Side-chain swaps in a minibinder designed against a maleylpyruvate isomerase family enzyme

The starting design is a 69-residue minibinder with two helices joined by an aspartate-rich loop. It lies with its first helix along the target, a mycothiol-dependent enzyme of the maleylpyruvate isomerase family from Actinomycetota. All structures and binding outcomes described here are computed predictions, not measurements.

Target sequence: MEAITQALREQHDELDAILAGLDGAGWAEPVPDCPGWSVTDVVLHLAQTDELVVSSLDAGFPAAAEKMLPGAIGETVDHTVDRLVEHERGASGPEVHARWRAASSAVRDVFAASDARRPMPWVVRDLPARTMATTRLSECWIHTHDVAAAAGVALVPGDRLRHIARLAVRTVPYAFARAGLAAPAGPVAAHLTAPDGGTWRIGDDGAATVVTGPAVEFCLIAARRLDPAASAVTATGPDADDVLRLVRTYA

Starting design: SSEDKKEAIKDILRMIIEIIYQLLFISAIDAGDDDDDDDDDDKDQKKIIEILQEILKLIKELIKKLQAS

The predicted pose of the binder on its target:
């Protein structure tokens, strides 16, 4: 728990620094990878979902979402999220920033007080606290890239990216299933160039399919923010093309 | 009406599909906890994913049949 909680704190600090530098035009900037959302909307979404992590501890996710907005739960998670954002749109960037700081701090406090296997209520079932923290890290990392791009801010990747790379490799069976494909023919591994120039080896050493290339680019491919064809990431093995096309770090 | 009932059934089936996608995601990312002392955990995860895929396939076929009728 301590390593993932520290990674989450670092990720929150990075986003906080970018948000602290925004003016009104920056807050209003549209986010192309989140159609229909401004930077303010993205940060509101992060605040709302962190609040839902905490409030779900009381009575579960459906009750927490209904308390935030009666009738919010839609046909898909994306519909639910859109309704929640639409309901609370209108607050200023600085107000949403303050709300997000409070929500992210509360979530970090919950994780810091939790054993790694603590069951935490979520959308369809409980998640272990370590798994929940990892998904919150990934969500914040993806949207930090969205905000940074809209604000024209360059990001410097760090060691915490390893948590997201591990998540991306783990999601491969989900990605295949969601696409209607049979499971991968064999295990999938990634041999990635770390931000410091070292090598991260993720997954089994004997894996039939191996992804190779810059860790940042692999994680952006998995976030659906980078086309594999425009990247230096390659793969070999029986599922190579499907892995790069389908990998995704979000549900 | 008969058409209203078909639409309600399709809406329920689409909600079940979303639940299955969430379960597939969680099943994939929850594997490989630090206590991986037993290969049986990996077997159970693969079996759960396969079962969920079969259910998903059947639900998608049912929606197609309701749309065609």
């Amino acid at each position: 728990m301590e390593a993932i909680t520290q990674a989450l704190r670092e990720q929150h600090d990075e986003l906080d620094a970018i948000l602290a530098g925004l003016d009104g035009a920056g807050w209003a900037e549209p986010v192309p990878d989140c159609p229909g959302w401004s930077v303010t909307d993205v940060v509101l979404h992060l605040a709302q979902t962190d609040e839902l992590v905490v409030s779900s501890l009381d009575a579960g996710f459906p009750a927490a979402a209904e308390k935030m907005l009666p009738g919010a739960i839609g046909e898909t998670v994306d519909h639910t999220v859109d309704r929640l954002v639409e309901h609370e749109r209108g607050a200023s960037g600085p107000e949403v920033h303050a709300r997000w700081r409070a929500a992210s701090s509360a979530v970090r406090d919950v994780f810091a007080a939790s054993d790694a296997r603590r069951p935490m209520p979520w959308v369809v079932r409980d998640l272990p606290a370590r798994t929940m923290a990892t998904t919150r890290l990934s969500e914040c990392w993806i949207h930090t890239h969205d905000v940074a791009a809209a604000a024209g801010v360059a990001l410097v990747p760090g060691d915490r990216l390893r948590h997201i790379a591990r998540l991306a490799v783990r999601t491969v069976p989900y990605a295949f299933a969601r696409a209607g494909l049979a499971a991968p023919a064999g295990p999938v591994a990634a041999h990635l160039t770390a931000p410091d120039g070292g090598t991260w080896r993720i997954g089994d050493d004997g894996a039939a399919t191996v992804v190779t290339g810059p860790a940042v680019e692999f994680c952006l491919i998995a976030a659906r923010r980078l086309d594999p064809a425009a990247s230096a990431v390659t793969a070999t093995g029986p599922d190579a093309d499907d892995v790069l096309r389908l990998v995704r770090t979000y549900a | 009406s008969s058409e209203d009932k078909k639409e309600a059934i399709k809406d329920i089936l689409r909600m079940i599909i979303e639940i299955i996608y969430q379960l597939l995601f969680i099943s994939a990312i929850d594997a490989g906890d630090d206590d991986d002392d037993d290969d049986d955990d990996d077997k159970d995860q693969k079996k759960i994913i396969e079962i969920l895929q079969e259910i998903l396939k059947l639900i998608k076929e049912l929606i197609k049949k309701l749309q065609a009728s």

Residues numbered up to 69 below belong to the binder, and all higher numbers belong to the target. The binder's first helix runs from the target's Glu75 and Val77, past Val124, Arg125 and Leu127, to Arg130 and Thr131. It also meets the target helix bearing Leu167 through Arg178, and the target's C-terminal residues. The second helix makes contact through Gln53. Each step is compared with the parent sequence, the best design up to that point.

Step 1 makes the swaps Gln22Leu + Ala28Leu in the first helix. Gln22 lies against the target's Val77 and Val124, and Ala28 against Tyr174. Once the pair is introduced, the predicted interaction between binder and target strengthens, and this variant becomes the parent sequence. Leu22 keeps both valine contacts, while Leu28 reaches Pro173 as well as Tyr174. Elsewhere, the binder's Glu18 gains a salt bridge to Arg178, Tyr21 gains contacts with Tyr174 and the Ala177 backbone, and Asp11 moves away from the like-charged Glu75. Better nonpolar coverage is a plausible cause, though the swaps cannot be credited separately.

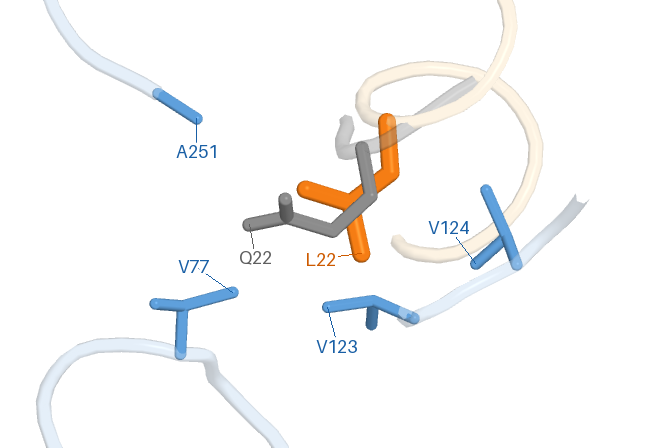
Gln22Leu beside Val77, Val123, Val124 and Ala251, with the old side chain gray, the new one orange and target residues blue. Dashes in these pictures mark polar contacts in a single prediction; the description keeps to bonds found in a majority of the models.

Step 2 is Glu18Asp + Ile26Lys. Glu18 pairs with the target's Arg178, and Ile26 rests on Arg125 and Leu127. The combination sharply weakens predicted binding and is discarded. No reliable binding arrangement emerges, so new contacts cannot be read. The shorter aspartate may fall short of Arg178, and lysine would put a positive charge between a leucine and an arginine. Either could be responsible.

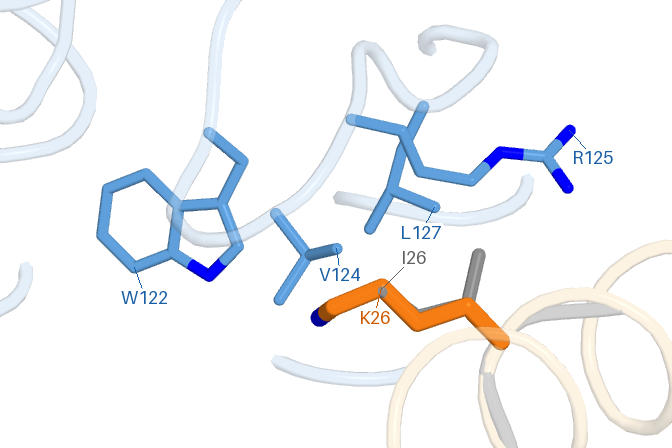
Ile26Lys with the target's Trp122, Val124, Arg125 and Leu127.

Step 3 combines Phe25Val + Asp30Pro. Phe25 sits among the target's Thr171, Tyr174, Thr249, Tyr250 and Ala251. Asp30 forms a salt bridge with Arg125, touches Pro128 and hydrogen-bonds to Thr131. These swaps appear to impair modelled binding severely, and the parent sequence stands. The variant cannot be placed on the target with confidence. Valine probably leaves much of the phenylalanine's space empty, while proline removes the charge and tends to disrupt a helix.

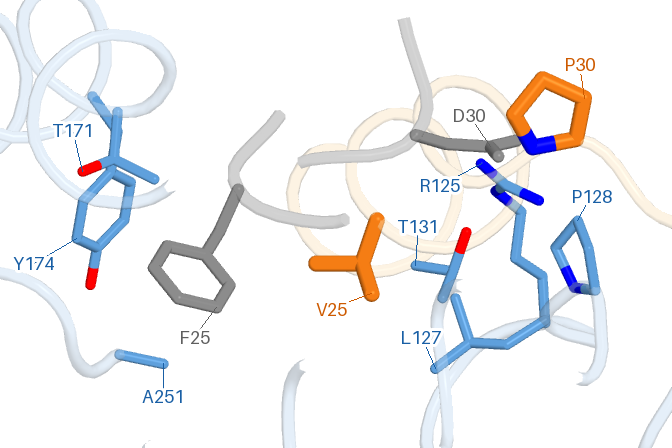
Phe25Val + Asp30Pro with the target's Arg125, Pro128, Thr131, Thr171, Tyr174 and Ala251.

Step 4 is Leu23Val + Leu24Phe, again in the first helix. Leu23 contacts the target's Val124 and Arg125, and Leu24 contacts Tyr174. With these swaps in place, the predicted interaction weakens greatly, and they are dropped. No dependable complex is obtained. Both replacements are hydrophobic, which points to shape as the problem: valine is shorter than leucine and less suited to a helix, and phenylalanine is bulkier.

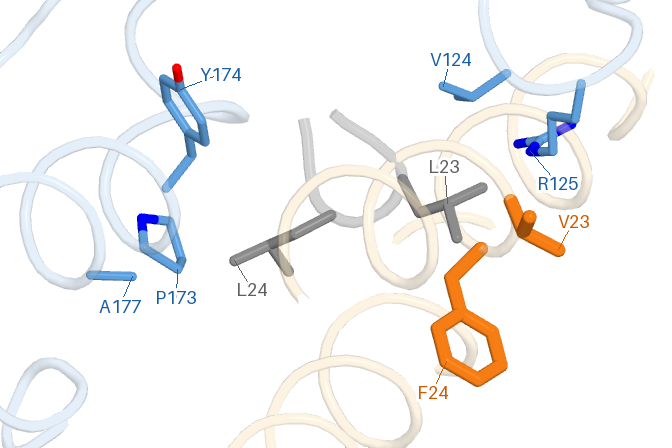
Leu23Val + Leu24Phe near the target's Val124, Arg125, Pro173, Tyr174 and Ala177.

Step 5 applies Leu23Ile + Leu24Ile to the same leucines, which face Val124, Arg125 and Tyr174 on the target. The pair greatly weakens computed binding and is not kept. The binder's placement is again uncertain. Isoleucine matches leucine in size but branches closer to the backbone, so at least one of these positions seems to depend on leucine's shape or its stronger preference for helices.

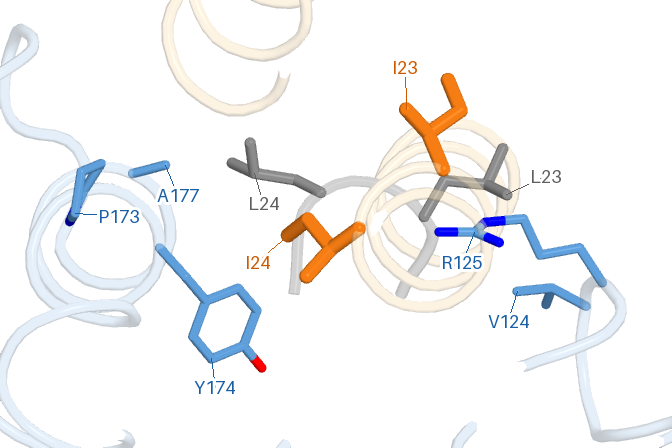
Leu23Ile + Leu24Ile near the target's Val124, Arg125, Pro173, Tyr174 and Ala177.

Step 6 is the single swap Ser27Lys, at a first-helix position that only grazes the target's Arg125. It appears to impair predicted binding to the target severely and is rejected. Lys27 ends up close to Arg125, and repulsion between the two positive charges is the likely cost. A position with little contact can still constrain which side chains fit.

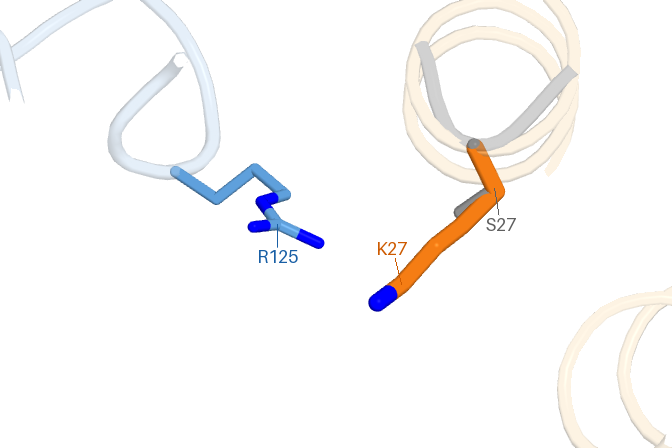
Ser27Lys next to the target's Arg125.

Step 7 moves to the binder's loop with Asp36Lys + Asp38Ala. Asp36 forms a salt bridge with the target's Arg117, which Asp38 touches lightly. Once both are introduced, the modelled interaction persists essentially unaltered, and the parent sequence is retained. Neither new residue holds a lasting contact with the target. The lost salt bridge seems to contribute little, as is common for exposed charges on a flexible loop.

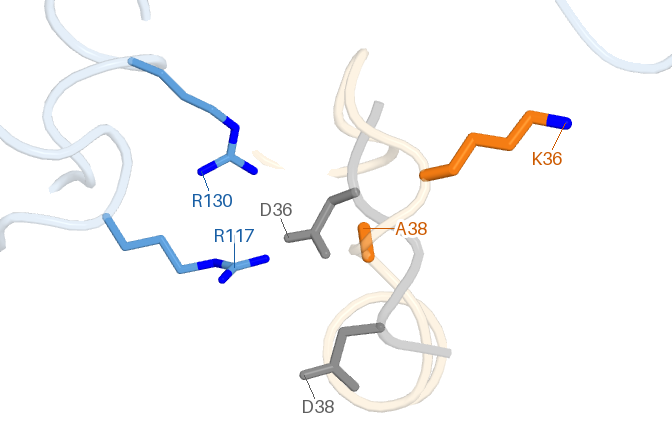
Asp36Lys + Asp38Ala with the target's Arg117 and Arg130.

Step 8, also in the loop, is Asp34Leu + Asp35Glu. Asp34 pairs with the target's Arg166, and Asp35 brushes Arg130. The change has no clear effect on predicted binding and is not carried forward. Leu34 makes only slight contact with Arg117 and Arg130, while Glu35 takes over the salt bridge to Arg166. One acid may simply be standing in for its neighbor.

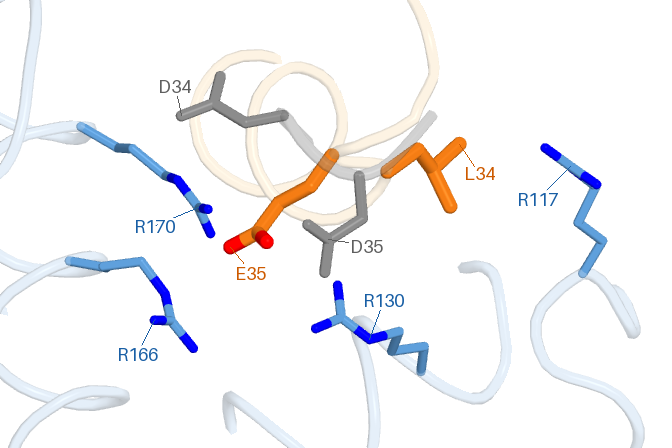
Asp34Leu + Asp35Glu among the target's Arg117, Arg130, Arg166 and Arg170.

Step 9 returns to the first helix with Leu24Phe + Leu28Ile. Both leucines lie against the target's Tyr174, and Leu28 also meets Pro173. The swaps appear to impair computed binding heavily and are set aside. No trustworthy complex results. Leu24Phe is shared with step 4, which casts suspicion on the larger ring, but it is never tested alone and the branching of Ile28 could also matter.

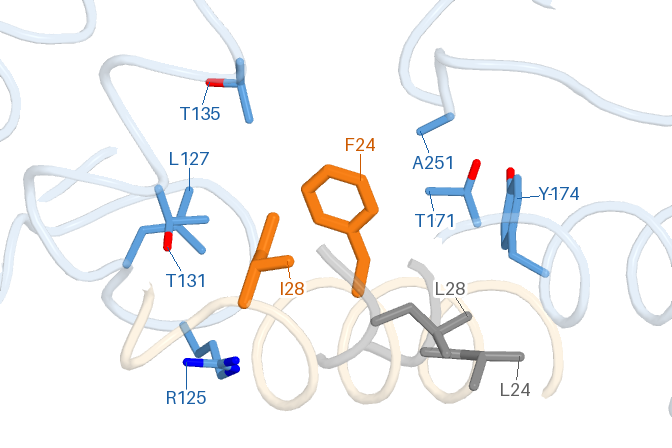
Leu24Phe + Leu28Ile with target residues including Thr131, Thr135, Thr171 and Tyr174.

Step 10 changes only the binder's Leu24, the neighbor of the target's Tyr174, to give Leu24Glu. Once it is introduced, the predicted interaction weakens drastically, so leucine stays. The variant finds no well-defined position on the target. Glutamate presumably gives up nonpolar contact with the tyrosine ring and is costly to shield from water. Together with the phenylalanine and isoleucine variants, this suggests that position 24 is selective for both chemistry and shape.

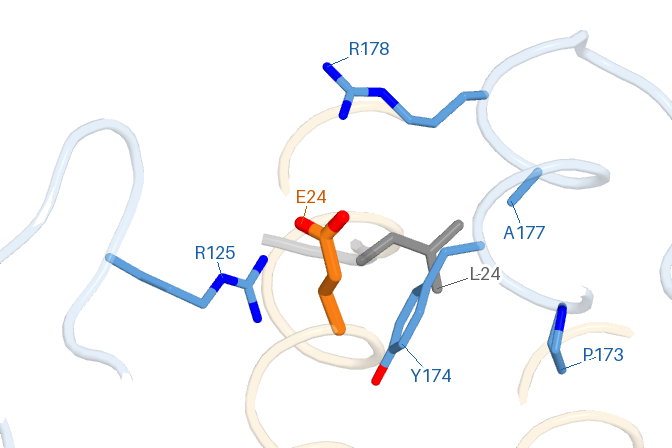
Leu24Glu with the target's Arg125, Pro173, Tyr174, Ala177 and Arg178.

Step 11 is Asp33Asn, at the end of the first helix, where Asp33 leans on the target's Arg130 and forms a salt bridge with it. The swap leaves predicted binding about the same, and the parent sequence is unchanged. Asn33 lightly touches Arg130, Thr131, Thr134 and Arg170. The binder's Ile29 gains contact with Thr171, while Tyr21 loses its hydrogen bond to the Ala177 backbone. The charge at position 33 therefore looks dispensable.

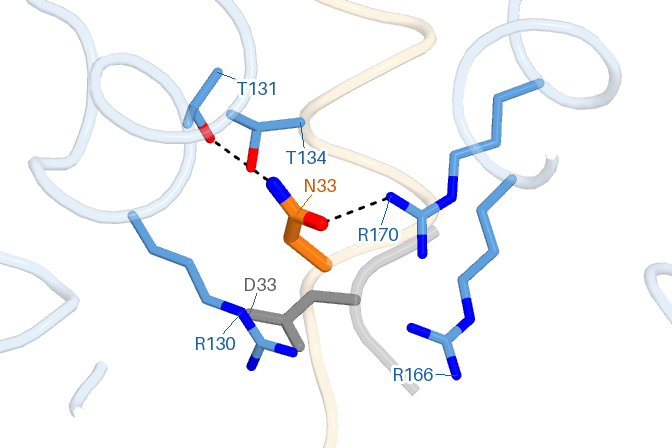
Asp33Asn with the target's Arg130, Thr131, Thr134, Arg166 and Arg170.

Step 12 pairs Ser27Tyr + Ile29Leu. Ser27 is at the edge of the target's Arg125, and Ile29 contacts Thr131 and Leu167, with a backbone hydrogen bond to Arg170. The pair appears to impair modelled binding and is not adopted. Tyr27 lies against Arg125. Leu29 keeps Leu167 and the hydrogen bond but trades Thr131 for Thr135 and Thr171, and Leu28 also reaches Thr171. These contacts do not explain the decline or show which swap causes it.

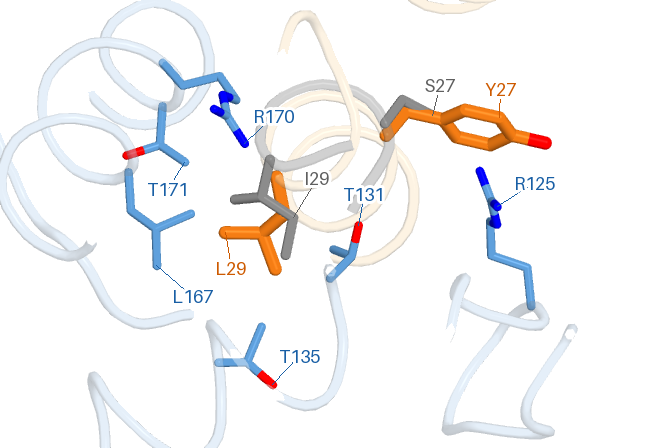
Ser27Tyr + Ile29Leu with the target's Arg125, Thr131, Thr135, Leu167, Arg170 and Thr171.

Step 13 alters both helices with Leu22Ile + Leu56Gln. Leu22 sits against the target's Val77 and Val124, while Leu56, in the second helix, just reaches Ala177. After these swaps, the computed interaction is far weaker, and both are discarded. The binding arrangement is unresolved. Isoleucine may fit the valines poorly, or glutamine may loosen the packing between the binder's own helices.

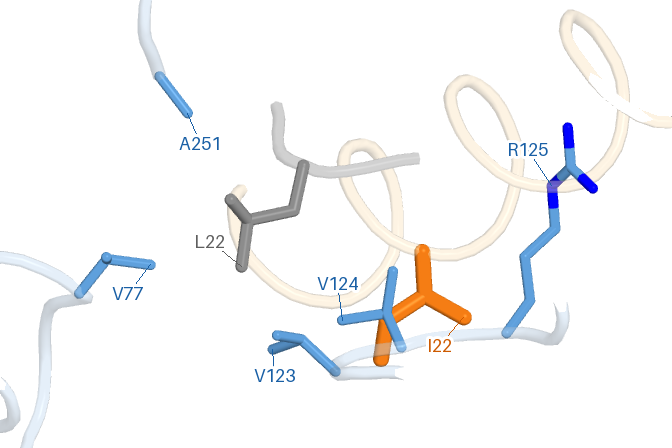
Leu22Ile near the target's Val77, Val123, Val124, Arg125 and Ala251.

Step 14 is Asp33Trp + Asp34Tyr, where the first helix meets the loop. The two aspartates form salt bridges with the target's Arg130 and Arg166, respectively. The swaps have no appreciable effect on predicted binding and are not retained. Trp33 lies against Arg130, bonds to it through the backbone and hydrogen-bonds to Thr131, while Tyr34 rests on Arg117. The binder's Ile29 gains Thr171 and Ile26 loses Arg125. The new aromatic contacts may roughly offset the lost charge pairs.

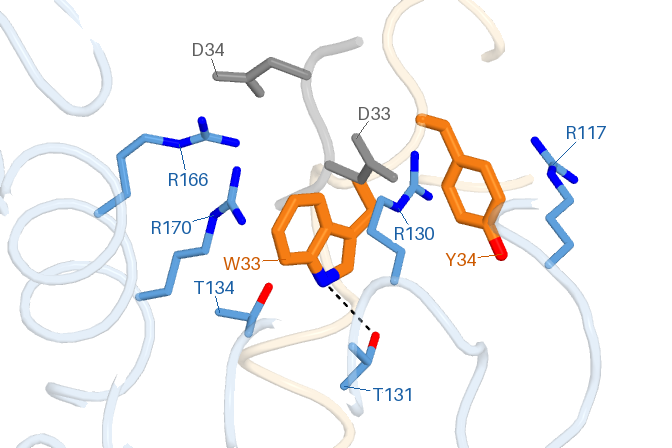
Asp33Trp + Asp34Tyr with the target's Arg117, Arg130, Thr131 and Arg166.

Step 15 makes the single swap Phe25Gln, replacing the ring nestled among the target's Thr171, Tyr174 and C-terminal Thr249 to Ala251. It appears to impair predicted binding profoundly, and phenylalanine is kept. No credible complex is produced. The loss belongs to this position alone and, consistent with the valine variant in step 3, suggests that the pocket needs a large nonpolar side chain.

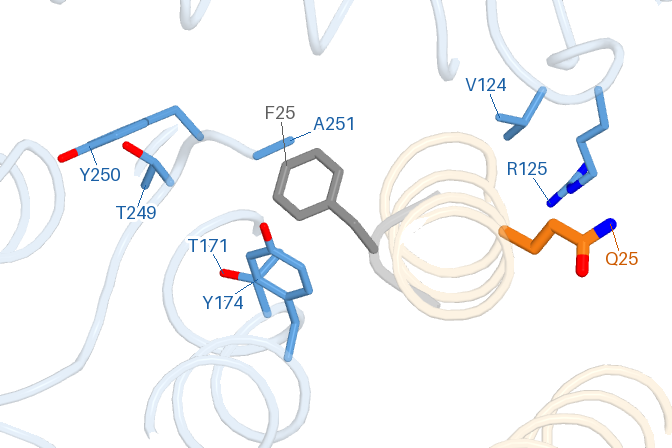
Phe25Gln with the target's Thr171, Tyr174, Thr249, Tyr250 and Ala251.

Step 16 is Asp30Glu. Asp30, in the first helix, pairs with the target's Arg125, touches Pro128 and hydrogen-bonds to Thr131. Once this swap is introduced, the predicted interaction strengthens, and the variant becomes the parent sequence. Glu30 keeps the salt bridge and the Pro128 contact, and now rests against Thr131 without the hydrogen bond. The extra methylene may let the acid reach Arg125 more comfortably, and glutamate also suits a helix better than aspartate.

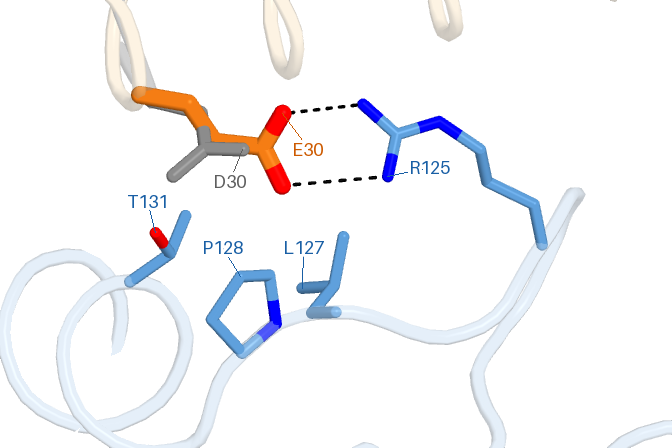
Asp30Glu with the target's Arg125, Leu127, Pro128 and Thr131.

Step 17 tests Gln45Lys + Gln53Leu in the second helix. In the parent sequence, Gln45 skims the target's Arg125, and Gln53 skims Pro173 and Ala183. The pair has little effect on modelled binding and is left out. Lys45 makes no persistent target contact, and Leu53 only brushes Ala177. Both positions seem too peripheral for these changes to matter.

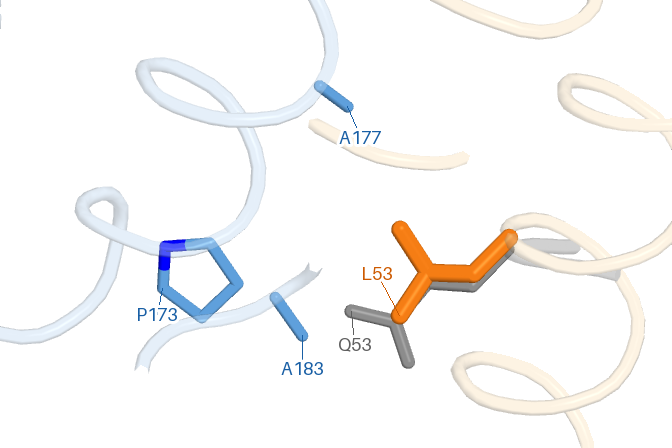
Gln53Leu near the target's Pro173, Ala177 and Ala183.

Step 18 is Tyr21Leu + Ile26Phe, in the first helix. Tyr21 contacts the target's Tyr174, Ala177 and Arg178 and hydrogen-bonds to the Ala177 backbone, while Ile26 rests on Arg125 and Leu127. The swaps appear to improve predicted binding to the target and are kept. Leu21 holds the same neighbors without the hydrogen bond. Phe26 keeps Leu127 and exchanges Arg125 for Trp122 and Val124. The ring plausibly fills this hydrophobic patch more fully, although neither swap is tested alone.

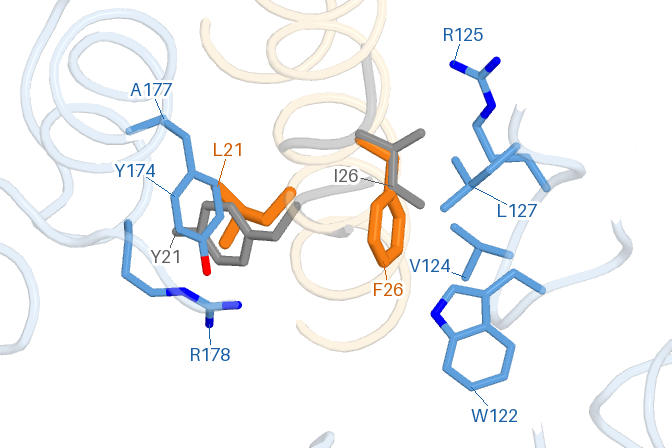
Tyr21Leu + Ile26Phe with the target's Trp122, Val124, Leu127, Tyr174, Ala177 and Arg178.

The best design overall carries Tyr21Leu + Gln22Leu + Ile26Phe + Ala28Leu + Asp30Glu. It is predicted to bind far better than the starting design, and its interface is modelled with confidence.

Final design: SSEDKKEAIKDILRMIIEIILLLLFFSLIEAGDDDDDDDDDDKDQKKIIEILQEILKLIKELIKKLQAS

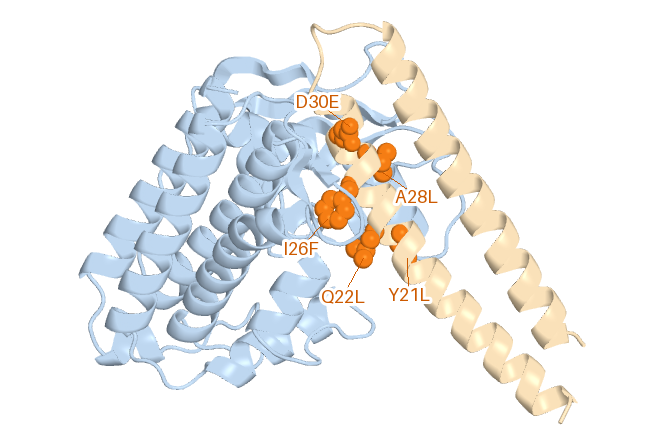
The whole final complex, with the target pale blue, the binder pale orange and the side chains that differ from the start as orange spheres.

For this target, the predictions favor a helix with a hydrophobic center and acidic residues on either side. The binder's Phe25 fills the pocket between Thr171, Tyr174 and the target's C-terminus. Leucines at binder positions 21, 24 and 28 surround Tyr174, and those at 22 and 23 cover Val124, with Leu22 also reaching Val77. Phe26 meets Trp122, Val124 and Leu127, and Ile29 meets Thr131, Leu167 and Thr171. On the flanks, Glu18 pairs with the target's Arg178 and Glu30 with Arg125, to which the small Ser27 also hydrogen-bonds.

The predictions disfavor polar replacements at binder positions 24 and 25 and a positive charge at 27, beside the target's Arg125. Paired swaps also argue, less directly, against lysine at 26, proline at 30, and valine, isoleucine or phenylalanine in place of the leucines at 22, 23, 24 and 28. Position 33, the tested loop residues and second-helix positions 45 and 53 tolerate change but show no predicted gain.